Review of minibinder substitutions against a Bdellovibrionales protease La domain protein

The target was an ATP-dependent protease La domain protein from Bdellovibrionales, possibly a single domain of the full protein.

Target sequence: MEVFLFPLVNVTLFPRTTKPLNIFEPRYLSMIKEAVETQTPIAVGFIEDPSKVTPVRPGETVPFVREVAGYGYAQIIEERLNGTLLVFIQGQGKLRLGKVLDRGTPYMVCEGQIIPEKTVLEPSLRLELNSLHKILTRWIQTHIPDPAQRDIFMRNLTHPEEIVGSFASYLVRDYDLQQMVLEYDDINEKVHFLHRLMESNELTT

Starting minibinder, 79 residues: SREKEEAIRRILELTREFFRRFGGGRVSDEKAESLVSKVEKKLKERSVAEVQQRERTMESFLRQGDPKAIIILLMVILQ

Backbone model:
């Protein structure tokens, strides 16, 4: 598939999550507006080290972003008077980034191949998932101020993929570790990895 | 303006529909109307264009059936 690449330092997009982003750079303002108009998916390319950012020619892969990227569709929530945008990107899945295509745009357009994931939790990991869910629940209670919104968030947080994606997005403060969670293709690996981080006290709480 | 008031009214109705569909009986009418009132107050502070954009976005998210996106949108409105 063809995707617009949004390279961002320390940003990971998980399936079944919504990422709010403030867009201020002219090329990415153009990218978002085109993506919304044409219904083109956006891949969020994780940049670990911004000092390695370099020009990329058509036919090359992008050496400074992780090969695995979350992708989704953008909606413009607000256009501000100064011309910046508040945008939501709704994560649909993840893909392996391919080569840059020659499209004459100020932003990169890439090939992408959807990566299938195993989303069925093995029974032996239910207690571990429940531990993650309990910690995420506590985080929601302290960070979402409106009681009605908390209740709905909690009710709609039942599938392992949603628990893992939300936990990684909100509670894993090491951005490289967030990206590592995305790069596992099996929900059971993700649950085990996150539980080990929790046990080693490598979360923010 | 009439256009802005109509867009606000539509957003408030979409917000009530959101709580009806995704609240599972745990969101009381009092909680829902308290939030609806706060949303109305904030929307009256915005331009008609901003309000109309938020109406279209909320309609889209409600059709998609993604309650987390609507929660985040409501948090943005209430800032």

The site on the target had two parts. One was a strand surface that included Thr18, Pro20, Gln75 through Glu78, Leu86, Phe88 and Gln90. The other was a stretch of helices and loops from His143 to Glu162, which included Ala148, Gln149, Ile152 and Phe153. The starting binder faced the strands with helix 3 and the helical stretch with helices 1 and 2, while helix 4 reached both.

All structures and binding changes described here were predicted by a computational model, and none was observed experimentally. Each trial altered the binder and was compared with the working design, meaning the best variant up to that point.

Trial 1 made p.Ser60Gln in helix 3, and predicted binding was essentially unchanged. Serine and glutamine each hydrogen bonded to target Gln75, so the longer side chain only reproduced an existing interaction. Binder Thr57 lost its contact with target Ile77 at no evident net cost. Ser60 was kept.

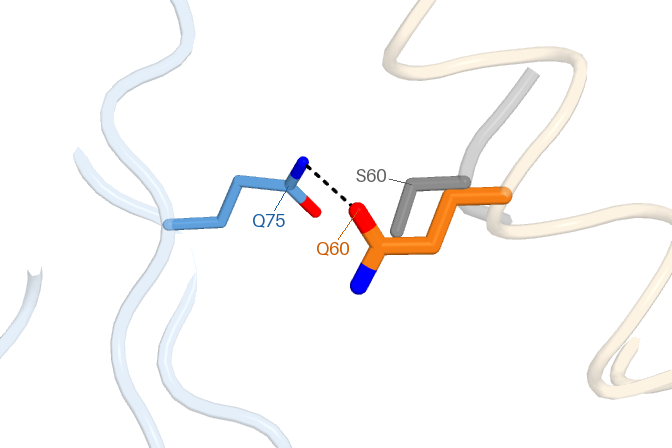
The p.Ser60Gln substitution beside target Gln75, with the old side chain in gray, the new one in orange and the target residue in blue. These views use one predicted model apiece and draw its polar contacts as dashes; the text follows the consensus of the predictions, so the two can differ.

In trial 2, p.Ile71Phe in helix 4 ranked lower. Isoleucine had rested against target Gln149, Ile152 and Phe153, whereas the variant could not be placed reliably on the target. Phenylalanine is also hydrophobic, so its larger, rigid shape was the likelier difficulty. Ile71 stayed.

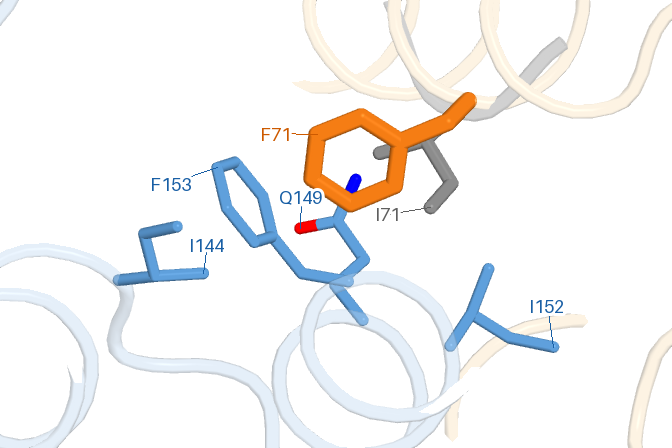
The p.Ile71Phe substitution with target Ile144, Gln149, Ile152 and Phe153.

Trial 3, p.Gln53Val in helix 3, ranked about level with the working design. Valine lay against target Ile77 just as glutamine had, suggesting that this contact did not depend on a polar or a long side chain. The substitution was not adopted.

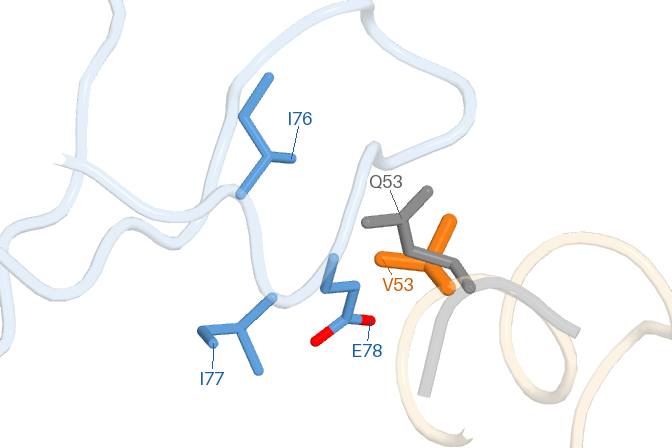
The p.Gln53Val substitution near target Ile76, Ile77 and Glu78.

Trial 4 introduced p.Glu50Tyr, also in helix 3, and left predicted binding about the same. It removed a negative charge from beside target Glu78 and laid a ring against that residue. Binder Arg54 also gained contact with target Ile77, and binder Met75 with target Ile144. These apparently favorable changes did not explain the flat result, and Glu50 remained.

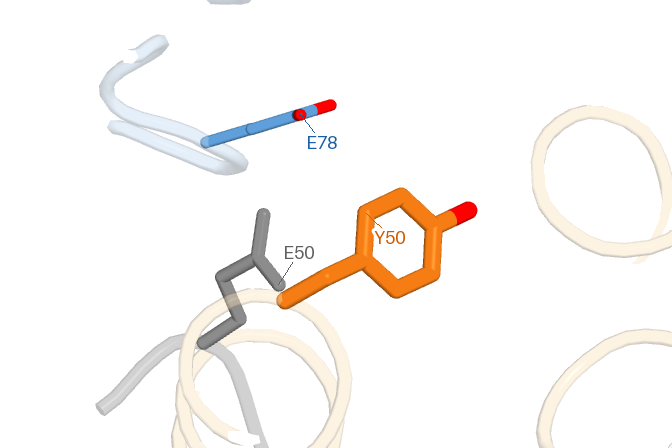
The p.Glu50Tyr substitution next to target Glu78.

With p.Ile72Pro in trial 5, predicted binding was reduced. Isoleucine had reached from helix 4 to target Thr18 and Phe88, and no dependable bound arrangement emerged for the variant. Proline lacks the backbone amide hydrogen that a helix uses, so it may have distorted helix 4 as well as offering less surface to the target. It was set aside.

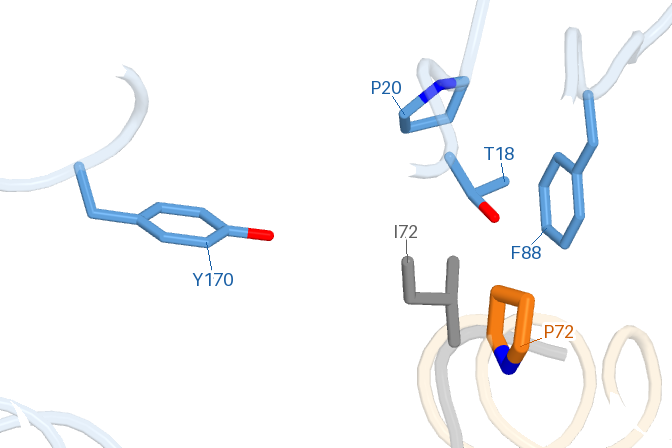
The p.Ile72Pro substitution with target Thr18, Pro20, Phe88 and Tyr170.

Trial 6 made p.Gln53Met, and the ranking hardly moved. This helix 3 position shifted its contact from target Ile77 to Ile76, while binder Ala69 came against target Thr18. Together with the valine result, this suggested a permissive position where added hydrophobicity earned little. Gln53 was retained.

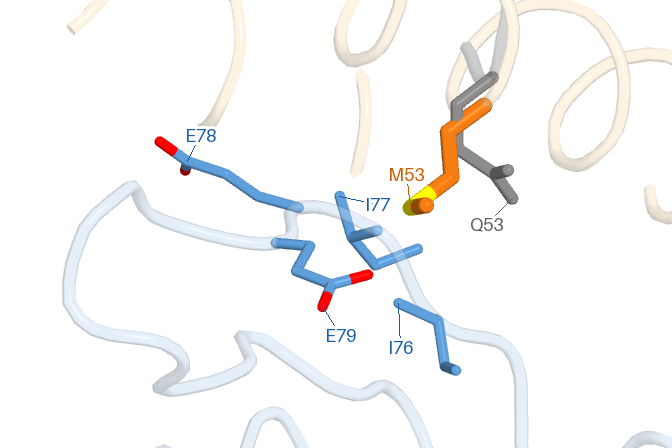
The p.Gln53Met substitution alongside target Ile76, Ile77, Glu78 and Glu79.

Trial 7 combined p.Arg46Asn in a loop with p.Val76Leu in helix 4, and predicted binding was effectively unchanged. Asparagine gave up the arginine's salt bridge to target Glu78 and found no lasting partner. Leucine kept the valine's contact with target Leu86 but not with Phe88, and binder Asp66 gained a hydrogen bond to target Gln90. The substitutions could have been individually neutral or could have offset each other. Neither was carried forward.

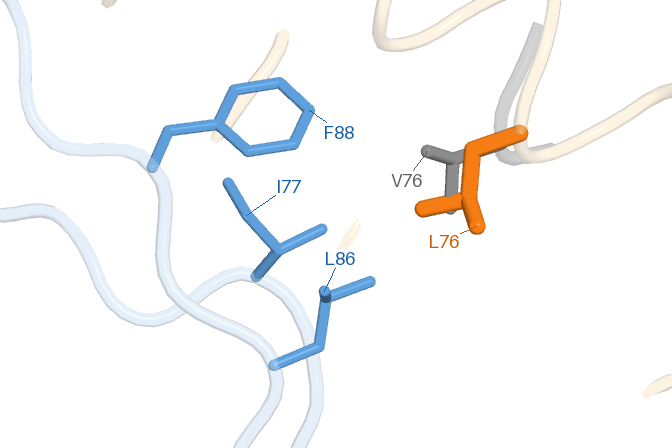
The p.Val76Leu substitution with target Ile77, Leu86 and Phe88.

In trial 8, p.Phe18Val in helix 1 ranked higher. The phenylalanine ring had pressed against target Ile152, which valine only grazed. Elsewhere, binder Leu35 gained contact with target Ala148, and binder Asp66 hydrogen bonded to target Gln90. Removing bulk may have let the binder settle more comfortably, although the same hydrogen bond had appeared in trial 7 without a net benefit. The Val18 variant became the working design.

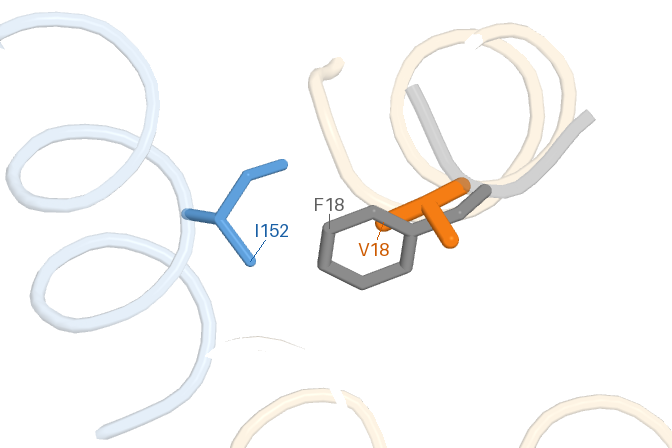
The p.Phe18Val substitution beside target Ile152.

Trial 9 placed p.Phe61His in helix 3, and the variant was predicted to bind far more weakly. Phenylalanine had covered target Gln75, Ile77, Phe88 and Gln90, but with histidine the binder's position became uncertain. A smaller, more polar ring probably could not replace that broad hydrophobic cover on the strands. Phe61 was kept.

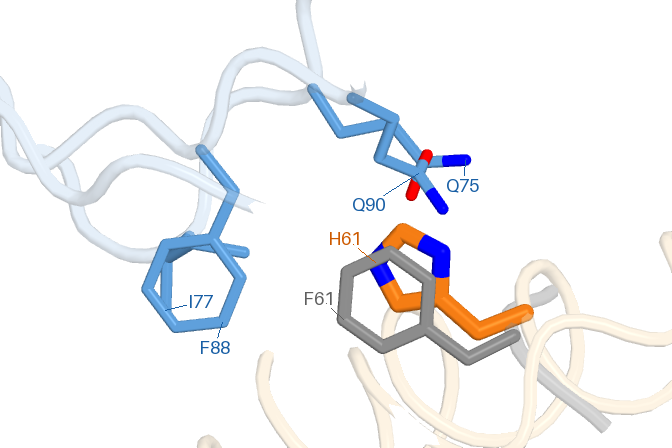
The p.Phe61His variant laid onto the earlier design's pose, with target Gln75, Ile77, Phe88 and Gln90.

Trial 10, p.Phe19Asp in helix 1, ranked much worse. Phenylalanine had sat on target Ala148 and Ile152, and the variant yielded no trustworthy complex. Aspartate would have had to shed water beside nonpolar side chains that could not compensate its charge, a plausible reason for the loss. The substitution was dropped.

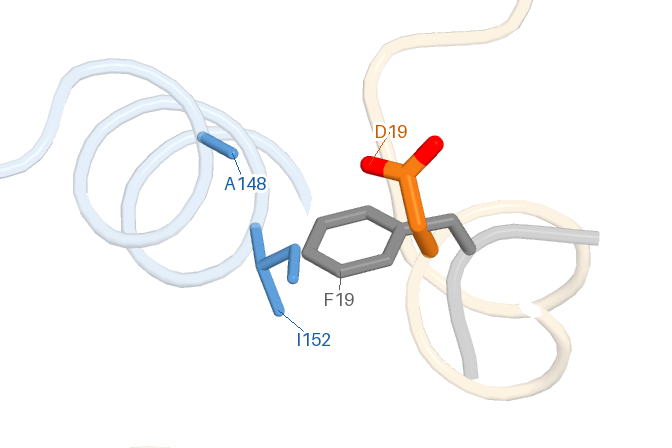
The p.Phe19Asp substitution near target Ala148 and Ile152.

Trial 11 made p.Ala69Tyr in helix 4, and predicted binding was sharply reduced. In the working design, the alanine methyl group lay against target Thr18. With tyrosine, the binding arrangement was unresolved. The helix likely passed too close to the strand here to admit a large ring, and Ala69 stayed.

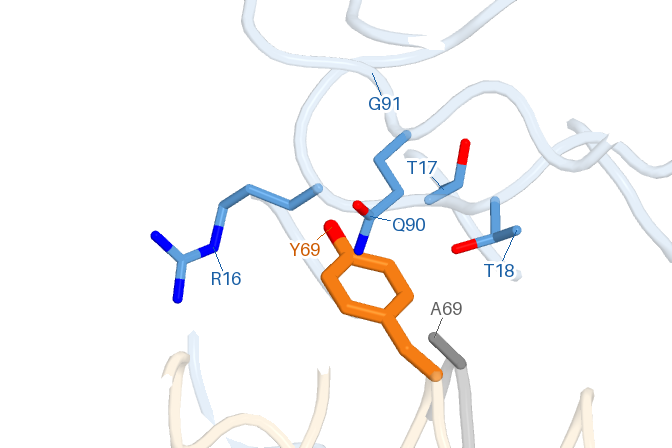
The p.Ala69Tyr substitution with target Arg16, Thr17, Thr18, Gln90 and Gly91.

In trial 12, p.Met75Leu in helix 4 ranked lower. Methionine had only brushed target Ile144 and Gln149, while leucine met Gln149 more fully and no longer reached Ile144. The flexible, unbranched methionine may have suited this space better, but the contacts did not settle the cause. Met75 remained.

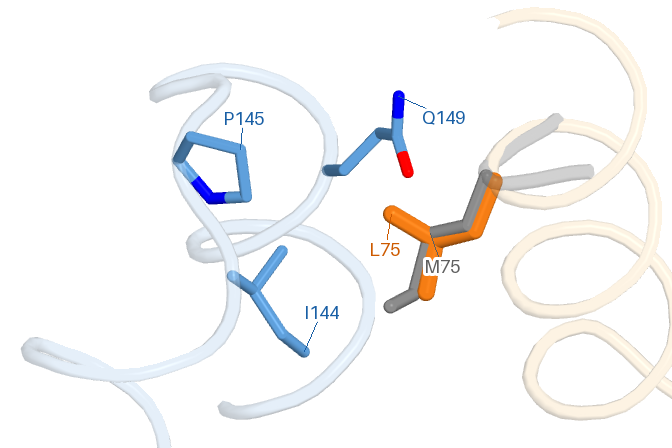
The p.Met75Leu substitution near target Ile144, Pro145 and Gln149.

With p.Ile72Leu in trial 13, predicted binding improved. Leucine preserved this helix 4 position's contacts with target Thr18 and Phe88 and extended them to Pro20, although binder Leu73 lost touch with target Phe88. Moving the side-chain branch outward seemed to fit the strand surface better. Leucine also favors helices more than isoleucine does, which was consistent with the earlier loss from proline. Leu72 joined Val18 in the working design.

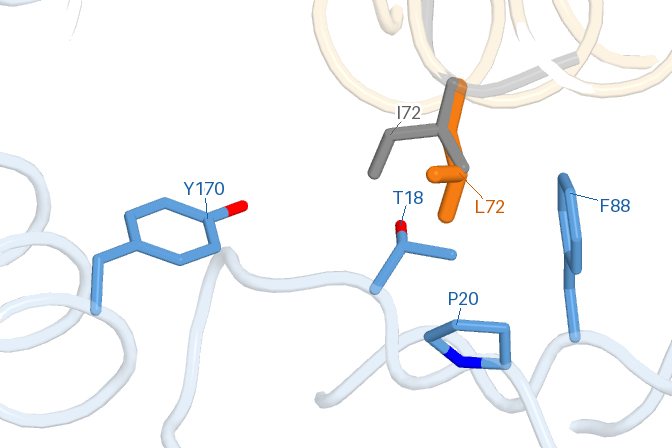
The p.Ile72Leu substitution with target Thr18, Pro20, Phe88 and Tyr170.

Trial 14 introduced p.Arg54Tyr in helix 3, and the variant was predicted to bind more tightly. Arginine had formed a salt bridge with target Glu78 and a hydrogen bond to the backbone of target Ile77. Tyrosine instead lay against Glu78 and hydrogen bonded to it, a combination that may have been worth more than the charge pair. Binder Glu50 also ceased to sit near the like charge of target Glu78, while binder Ser60 lost its hydrogen bond to target Gln75. Tyr54 was carried forward.

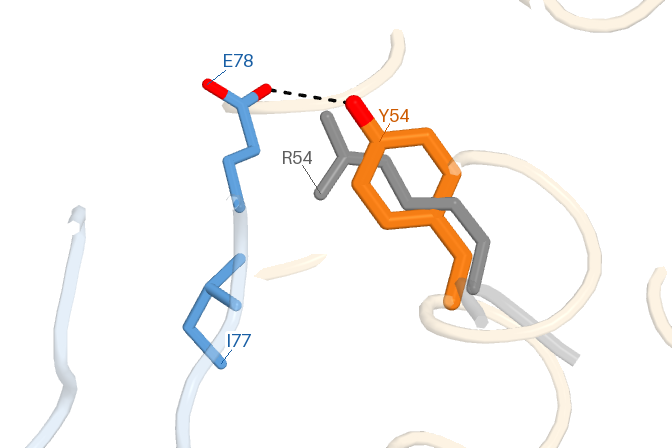
The p.Arg54Tyr substitution beside target Ile77 and Glu78.

Trial 15, p.Ile71Tyr in helix 4, ranked far lower. Isoleucine contacted target Gln149 and Ile152 in the working design. Tyrosine kept Gln149 and reached target Ile144 and Phe153 but left Ile152, and binder Glu50 again approached target Glu78. As with phenylalanine in trial 2, an aromatic ring appeared to fit this position poorly, despite its new contacts. Ile71 was retained.

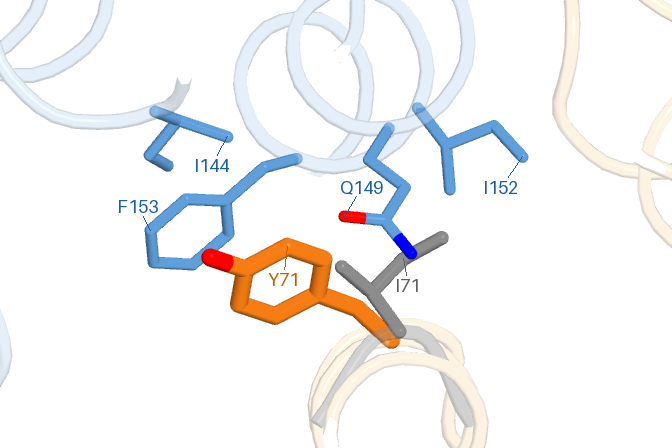
The p.Ile71Tyr substitution with target Ile144, Gln149, Ile152 and Phe153.

Trial 16 paired p.Phe19Val in helix 1 with p.Thr57Val in helix 3, and the variant ranked better. Binder Val19 stayed on target Ile152 but gave up Ala148. Binder Thr57 had only skimmed target Ile76 and Ile77, whereas valine, with a methyl in place of the hydroxyl, sat against Ile77. Binder Tyr54 also reached target Ile77, and binder Ser60 regained its hydrogen bond to target Gln75. Contacts from binder Val18 to target Ile152 and from binder Arg26 to target Arg155 fell away. Better nonpolar cover of Ile77 or less bulk on helix 1 could have helped, but neither substitution was tested alone. Both were adopted.

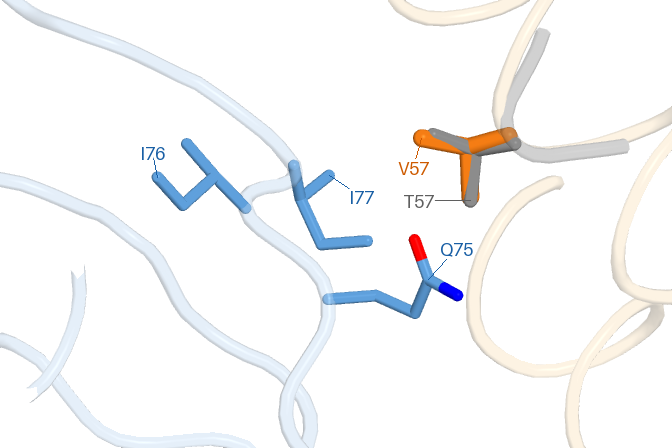
The p.Thr57Val substitution near target Gln75, Ile76 and Ile77.

The best design overall carried p.Phe18Val, p.Phe19Val, p.Arg54Tyr, p.Thr57Val and p.Ile72Leu. It ranked far higher than the starting design, and its interface was predicted with confidence.

Final sequence: SREKEEAIRRILELTREVVRRFGGGRVSDEKAESLVSKVEKKLKERSVAEVQQYERVMESFLRQGDPKAIILLLMVILQ

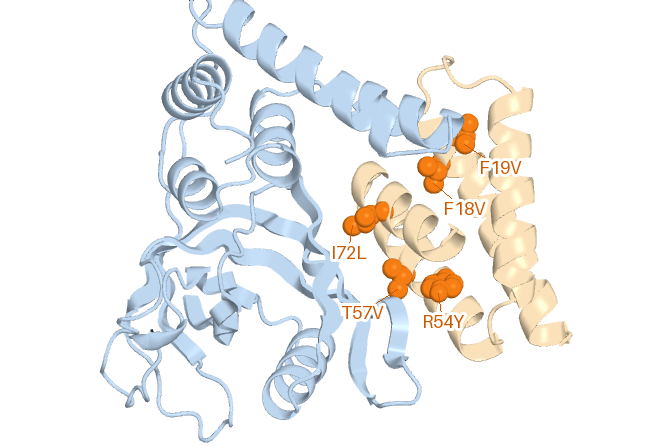
The whole final complex, with the target in pale blue, the binder in pale orange and the side chains that differ from the start as orange spheres.

On the target's strands, the predictions favored well-fitted hydrophobic cover: binder Phe61 over target Ile77 and Phe88, binder Leu72 against target Thr18, Pro20 and Phe88, and a small residue at binder position 69. Binder position 54 did better with tyrosine than with arginine opposite target Glu78. On the target's helical stretch, the predictions favored binder Ile71 against target Gln149, Ile152 and Phe153, methionine over leucine at binder position 75, and valine over phenylalanine at 18. Valines at binder positions 19 and 57 were supported only as a pair.

The predictions argued against aromatic rings at binder positions 69 and 71, histidine at 61, aspartate at 19 and proline at 72. The substitutions tried at binder positions 50, 53 and 60 made little difference. Like charges remained close in the final model, binder Glu50 by target Glu78 and binder Arg26 by target Arg155, but removing the former pairing had not helped earlier. Overall, predicted binding appeared to depend more on matching side-chain size and shape to the target's nonpolar patches than on simply adding contacts.